Designing a minibinder against Desulfarculus QueH

An arginine on a loop of the target, offering both a positive charge and a long aliphatic stem to pack against, was the most distinctive residue of this site. The target was the epoxyqueuosine reductase QueH from Desulfarculus, possibly one domain of it, and the binder was a 67-residue miniprotein. All structures and effects described here were computed, and none was measured by experiment.

Target sequence: MRLLLHICCAPCAIMPVADLRARGVEPMGLAFNPNVQPYVESARRQATLEQWAAAQELRLIVQDEYDPESWLRAVAWREHERCRLCYHQRLTRAAQVAKKGGFEAFGTTLLYSVRQKHELIAQVGRQVAAERGVEFFYCDWRPLWREGVAQSLAQKLYRQPYCGCIYSERDRFLGPPKAGRPGGKRIS

Starting binder: MKVKVLRLERFDDNLYRATLEVYDEKRNETFRIRHMVISESKDEEYIRKKAIEEAKEIYEFYRESRR

A model of the two together, with the target as the first chain:
Amino acid sequence: MRLLLHICCAPCAIMPVADLRARGVEPMGLAFNPNVQPYVESARRQATLEQWAAAQELRLIVQDEYDPESWLRAVAWREHERCRLCYHQRLTRAAQVAKKGGFEAFGTTLLYSVRQKHELIAQVGRQVAAERGVEFFYCDWRPLWREGVAQSLAQKLYRQPYCGCIYSERDRFLGPPKAGRPGGKRIS
Amino acid sequence: MKVKVLRLERFDDNLYRATLEVYDEKRNETFRIRHMVISESKDEEYIRKKAIEEAKEIYEFYRESRR
């Protein structure tokens, strides 16, 4: 199977890539992660991924984008729905790259994370597959979460402190606009 | 296919970030590759050659329809 694998970050790619290789599938990675703010964080994640991919001999297509105005305008007054848009952007690009390269399917390391909206990713993946005429490769890698975290620490990979967008940063450190359990402290 | 190095920068010890352009004569298409090259040698000519060979392999894998 020729699989185009969208990769959200280096730590998130460890176990999915290892699992695919154990199944005899050598993926081509796609580094396309818009809506990571600020730029310094986006650049650090991207550099970490490129270094990790080189060390793993993983072939990687890099399509950097940093356009905060387009993102902020697109989610204005709809911030609670932003993750659907973000997943759709990433998965649509993965499907487009897969189709142009003659890949049989596209997948995503987002399906490894216990902190992502797993069912929404799967739903968007199926939607994009129908829209673009490319198969969505679904695999639930969440059972490998603990091992993936351990390996990322052993490899001393940079581990991002929040999902990516400025709203996820706010949620991580201050909690969601309604009372939720933040990863950090609420200041106001 | 024709591959040229557009940019080569040292990223860290033994790590070089290369930007390459692949011209696919058969498809009349240009494809840009950014690739992190691992090299213990600091010889720029060696690094450029390695980047070109690895970019060819990346592009061939991308366009592989069989084999």

In the starting model, the binder's helix surrounded that arginine, target Arg59, with Glu57, Ile58 and Phe61. Binder Tyr62 lay against target Met28, Ile61, Lys100, Gly101 and Phe103. The binder's sheet covered a target helix around Ala47 to Ala54, with binder Arg17 and Arg34 both pairing with target Glu50. Each trial was built on, and compared with, the best design so far, called the template. Substitutions always refer to the binder.

In trial 1, the Leu15Asn + Phe31Trp + Phe61Arg variant was predicted to bind far worse. In the template, Leu15 had rested on target Gln51, Phe31 on target Ile61, and Phe61 on target Met28 and Arg59. The variant could not be placed reliably, so it had no new contacts to inspect. An arginine beside target Arg59 would plausibly be repelled, but any of the three substitutions could have contributed.

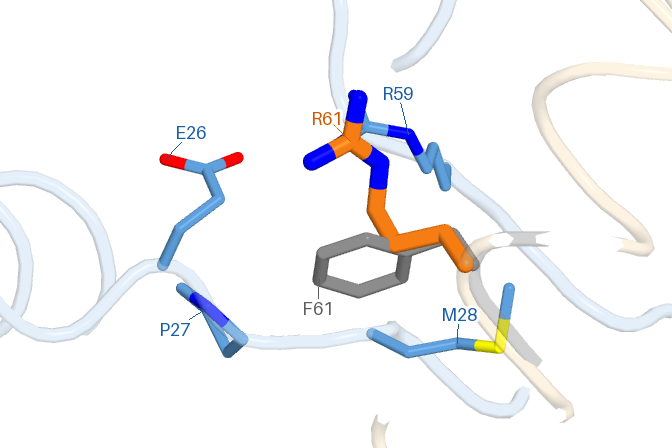
Phe61Arg laid onto the template's pose near target Glu26, Pro27, Met28 and Arg59, with the old side chain gray, the new one orange and target residues blue. In every panel, a dashed line is a polar contact in that particular model; only those that persist from model to model count as bonds in the text.

The predicted consequence of Glu64Gly, in trial 2, was stronger binding. Binder Glu64, in the loop after the helix, had made a salt bridge and a backbone hydrogen bond with target Arg2, whereas glycine only grazed that residue. Losing those contacts did not explain the gain, although glycine's backbone freedom may have let the end of the helix settle more comfortably. This variant became the template.

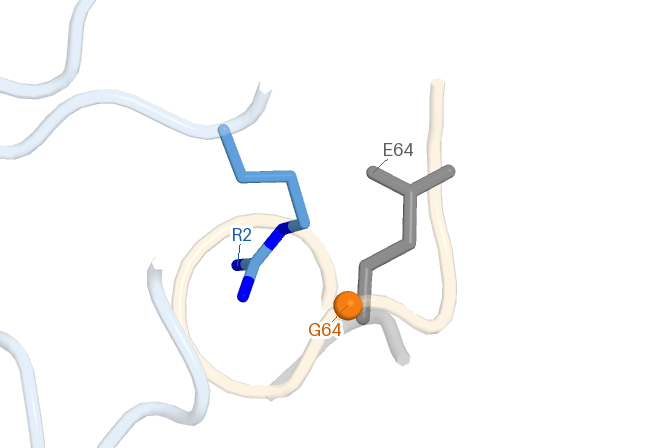
Glu64Gly beside target Arg2.

Trial 3 changed the binder by Asp13Glu + Ile52Lys + Arg63Tyr, and the modelled outcome was a steep decline in binding. Loop position 13 and helix position 52 had no lasting contact with the target before or after. Binder Arg63 had hydrogen-bonded to the backbone of target Lys100, despite their like charges. The tyrosine turned up at another patch, packing against target Val40 and Arg44 and hydrogen-bonding to Val40 and Glu41. Those new contacts suggested that the binder had shifted to a poorer pose.

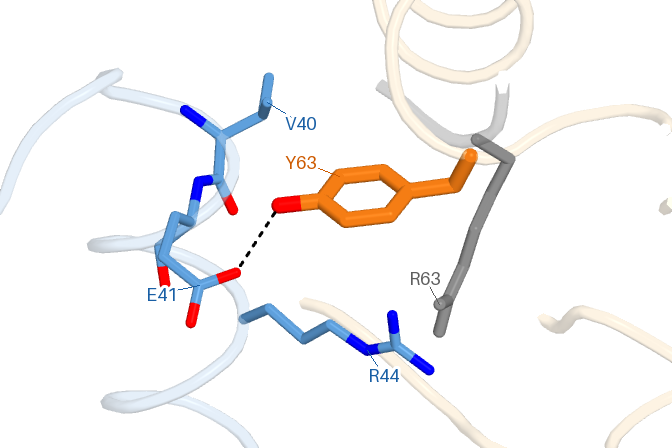
Arg63Tyr with target Val40, Glu41 and Arg44, the old binder laid onto the new pose.

For the Leu15Phe + Phe61Leu + Tyr62Glu variant of trial 4, computed binding deteriorated sharply. Both aromatic rings on the helix end were lost: Phe61 had covered target Glu26, Met28 and Arg59, and Tyr62 had covered target Met28, Ile61, Gly101 and Phe103. No dependable pose emerged. Putting a carboxylate against such a nonpolar patch was probably costly, though this could not be separated from the leucine at 61 or the bulkier residue facing target Gln51.

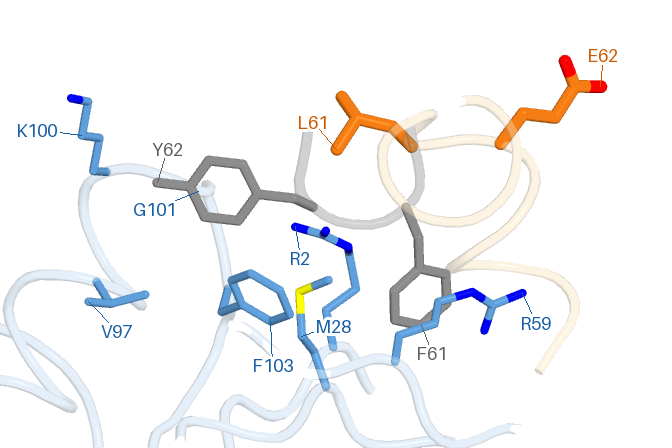
Tyr62Glu and Phe61Leu laid onto the template's pose, with target residues including Met28, Arg59, Gly101 and Phe103.

In trial 5, the expected consequence of Arg17Phe + Glu29Asp + Phe61Ile was much weaker binding. Phenylalanine could not keep the salt bridge from the binder's second strand to target Glu50, and isoleucine offered a short, branched side chain where a flat ring had met target Met28 and Arg59. Binder Glu29 had only brushed target Lys100. The first two losses seemed the likelier causes, but the model gave no trustworthy complex in which to check.

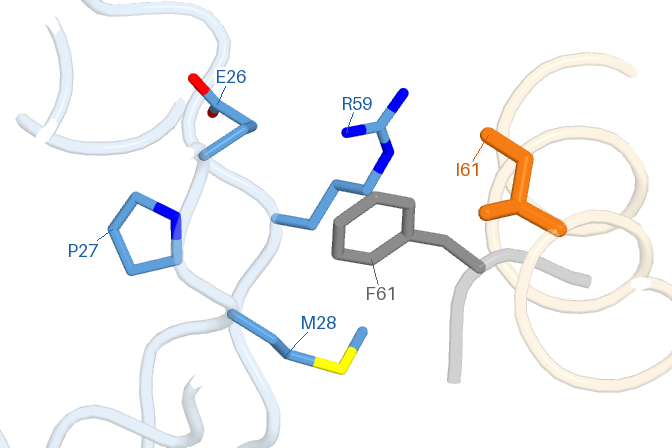
Phe61Ile laid onto the template's pose beside target Glu26, Pro27, Met28 and Arg59.

Trial 6 introduced Phe11Ala + Met36Leu + Glu57Asp, and predicted binding came out about the same. Alanine gave up the first strand's packing against target Ala47 and Gln51. Leucine, on the third strand, covered target Glu50, Gln51 and Ala54 as methionine had. Aspartate kept the salt bridge to target Arg59 but lost the packing against it. The Phe11 ring therefore looked dispensable, unless the other substitutions compensated for it. The template was kept.

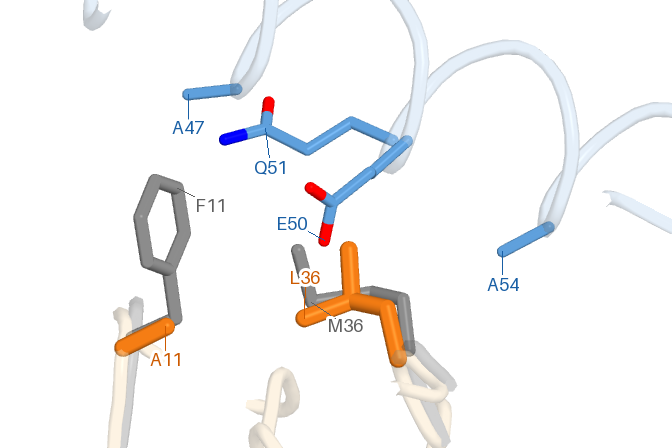
Met36Leu and Phe11Ala with target Ala47, Glu50, Gln51 and Ala54.

With Arg63Tyr alone, in trial 7, binding was predicted to deteriorate severely. The arginine that had reached the backbone of target Lys100 was gone, and the binder found no convincing position. This substitution was thus sufficient for a loss like that of trial 3. A flexible arginine can donate hydrogen bonds to a backbone carbonyl near a helix end, a geometry that a rigid phenol probably could not match.

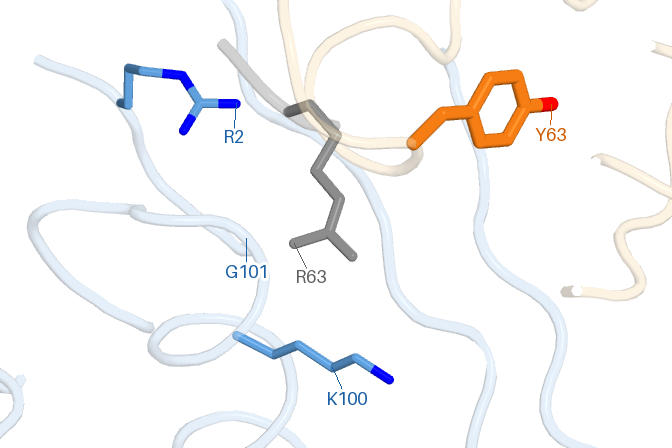
Arg63Tyr laid onto the template's pose near target Arg2, Lys100 and Gly101.

The computed consequence of Phe31Tyr, in trial 8, was greatly weakened binding. Phe31, on the binder's third strand, had leaned on target Ile61, and with tyrosine the placement of the whole binder became uncertain. The only chemical difference was a hydroxyl. It may have been crowded or left without a hydrogen-bond partner, but the modest original contact did not account for so large an effect.

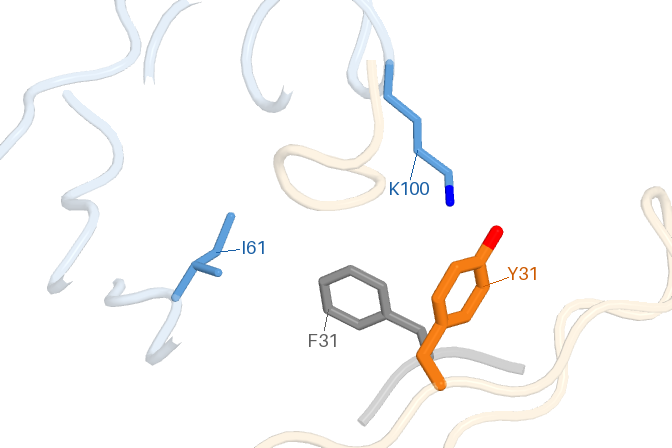
Phe31Tyr laid onto the template's pose near target Ile61 and Lys100.

Trial 9 made the substitution Asp13Glu, and the modelled outcome was essentially no change in binding. Neither acid engaged the target steadily from this loop, so an extra methylene with the same charge had little to disturb. That fitted the view that it had been a bystander in trial 3. It was not carried forward.

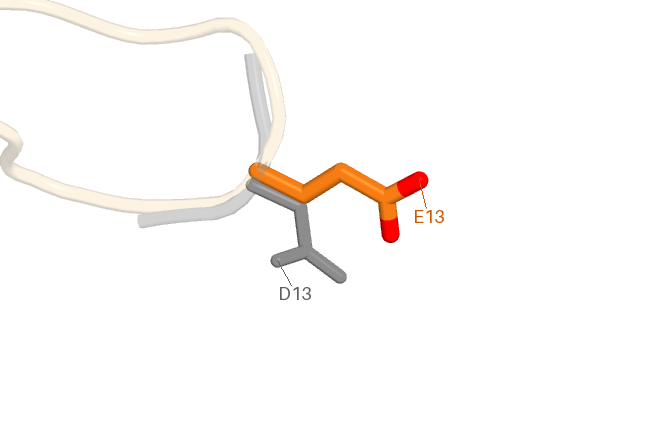
Asp13Glu, with no target residue close enough to be drawn.

For the Glu29Asp variant of trial 10, predicted binding persisted almost unchanged. Glutamate had scarcely reached target Lys100, while aspartate formed a salt bridge with it. Binder Tyr62 also gained packing against target Val97 and a hydrogen bond to its backbone. The extra contacts brought no clear benefit, perhaps partly because exposed ion pairs compete with water, and the template stayed as it was.

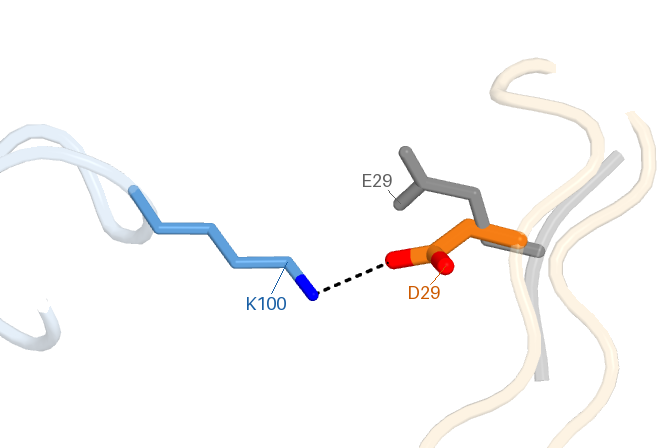
Glu29Asp beside target Lys100.

In trial 11, the predicted consequence of Arg17Glu + Phe61Met + Tyr62Leu was a large loss of binding. Binder position 17, formerly paired with target Glu50, now carried the same charge as its partner. Methionine and leucine kept the helix end hydrophobic but removed the flat rings around target Met28. The pose could not be resolved with confidence, and repulsion, poorer packing or both may have been responsible.

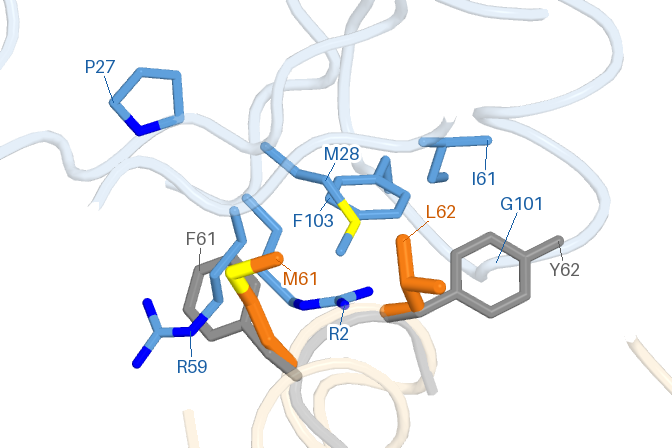
Tyr62Leu and Phe61Met laid onto the template's pose, with target residues including Met28, Arg59, Ile61 and Phe103.

Trial 12 changed the binder by Glu53Arg + Glu57Asp + Tyr62Phe, and the computed outcome for binding was an improvement. Helix position 53 made no steady contact with either side chain, and Asp57 kept both the packing and the salt bridge with target Arg59. Phe62 retained the backbone hydrogen bond to target Arg2 and the contacts with target Met28, Ile61, Gly101 and Phe103, and it also lay against Lys100. Elsewhere, binder Ile38 picked up target Ala55.

Dropping the hydroxyl while keeping the ring plausibly suited this largely nonpolar patch. However, no substitution here was tested alone, and the charge reversal at 53 could have acted indirectly. All three went into the new template.

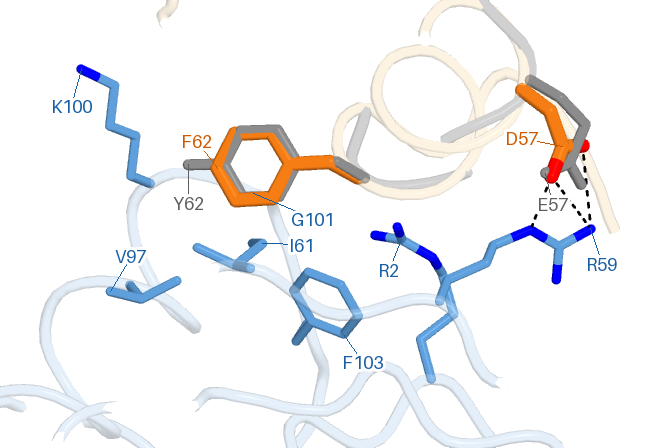
Tyr62Phe and Glu57Asp, with target residues including Arg2, Arg59, Ile61, Lys100 and Phe103.

For Arg63Tyr on this new template, in trial 13, modelled binding again deteriorated drastically. Binder Arg63 had still been hydrogen-bonded to the backbone of target Lys100, and the tyrosine variant had no reliable docking position. Having phenylalanine next door evidently did not make the substitution tolerable.

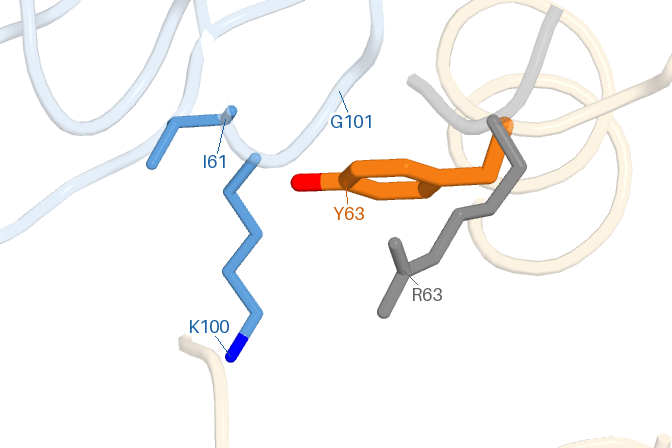
Arg63Tyr laid onto the template's pose near target Ile61, Lys100 and Gly101.

The expected consequence of Phe11Met, in trial 14, was preserved binding. In this template the ring rested only on target Ala47, and methionine made no persistent contact. Together with trial 6, this suggested that position 11 lay at the rim of the interface and contributed little. The template kept its phenylalanine.

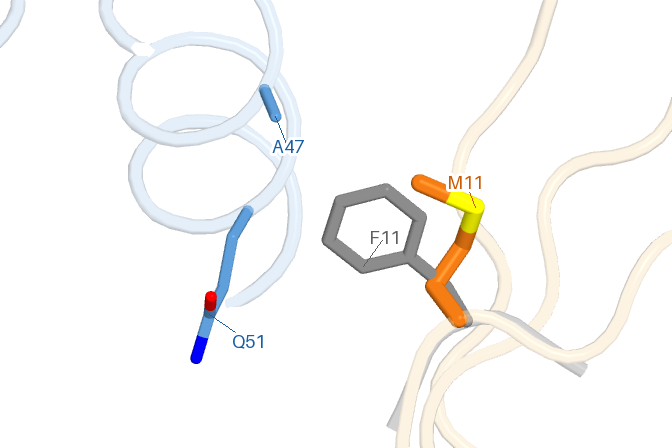
Phe11Met with target Ala47 and Gln51.

Trial 15 introduced Asn28Asp, and the predicted outcome was no appreciable change in binding. This position on the binder's third strand had no stable contact as either amide or acid, which was probably why the added charge mattered so little. The substitution was not adopted.

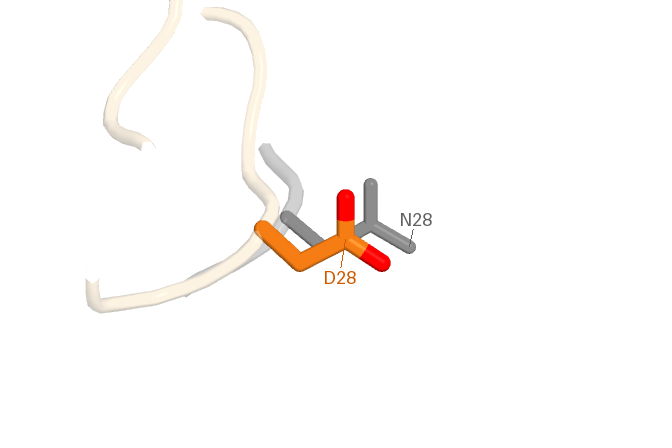
Asn28Asp, with no target residue near enough to be shown.

For the Arg34Lys + Phe61Glu + Gly64Asn variant of trial 16, binding was computed to fall steeply. Binder Arg34 had bridged target Glu50 and Asp64 while lying on Val62, an arrangement that lysine's single amino group might struggle to reproduce. Glutamate replaced the ring at 61 with a charge near target Glu26 and Met28, and asparagine displaced the glycine favored in trial 2. No credible complex was obtained, and the three effects could not be separated.

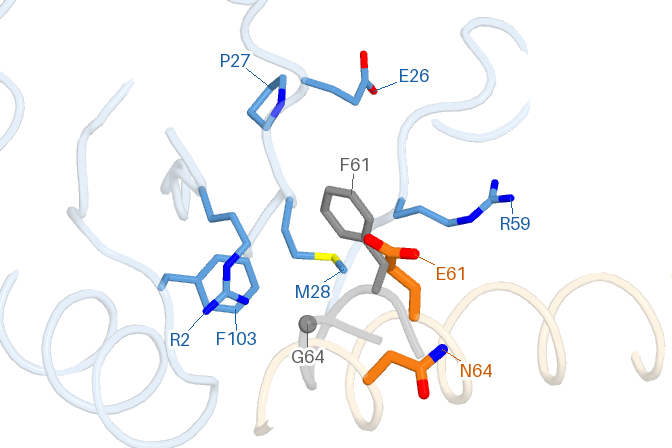
Phe61Glu and Gly64Asn laid onto the template's pose, with target residues including Arg2, Glu26, Met28 and Arg59.

The best design overall was that of trial 12, which differed from the start by Glu53Arg + Glu57Asp + Tyr62Phe + Glu64Gly. It was predicted to bind better than the starting binder, and its interface was modelled with confidence.

Final binder: MKVKVLRLERFDDNLYRATLEVYDEKRNETFRIRHMVISESKDEEYIRKKAIREAKDIYEFFRGSRR

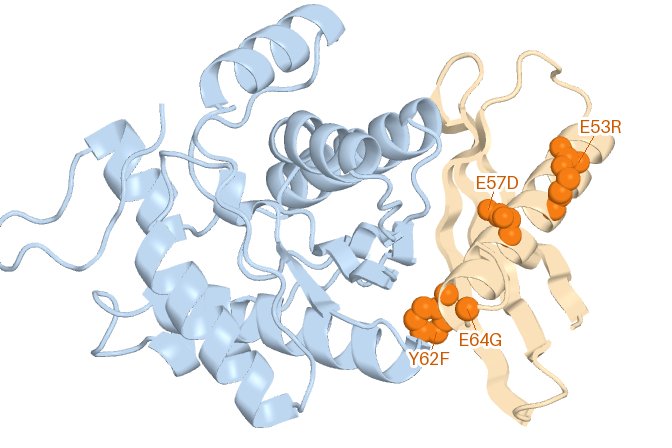
The whole final complex, with the target pale blue, the binder pale orange and the side chains that differ from the start as orange spheres.

The predictions favored a binder helix ending in two aromatic rings and an arginine: Phe61 over target Met28 and Arg59, Phe62 against target Ile61 and Phe103, and Arg63 reaching the backbone of target Lys100. Glycine was preferred to glutamate at binder position 64, and either acid at 57 could pair with target Arg59. On the sheet, the best design kept Arg17 and Arg34 opposite the target's acids, with nonpolar Leu15, Met36 and Ile38 along the target helix. Binder positions 11, 13, 28 and 29 tolerated the single substitutions tried.

The clearest thing the predictions disfavored was tyrosine at binder position 31 or 63, each damaging alone, even though Phe31 made no steady contact in the final model. Every variant that replaced Phe61, removed the ring at 62, or altered Leu15, Arg17 or Arg34 also fared far worse. Those substitutions always came in combination, so keeping these side chains was the safer choice, although their individual importance remained an inference.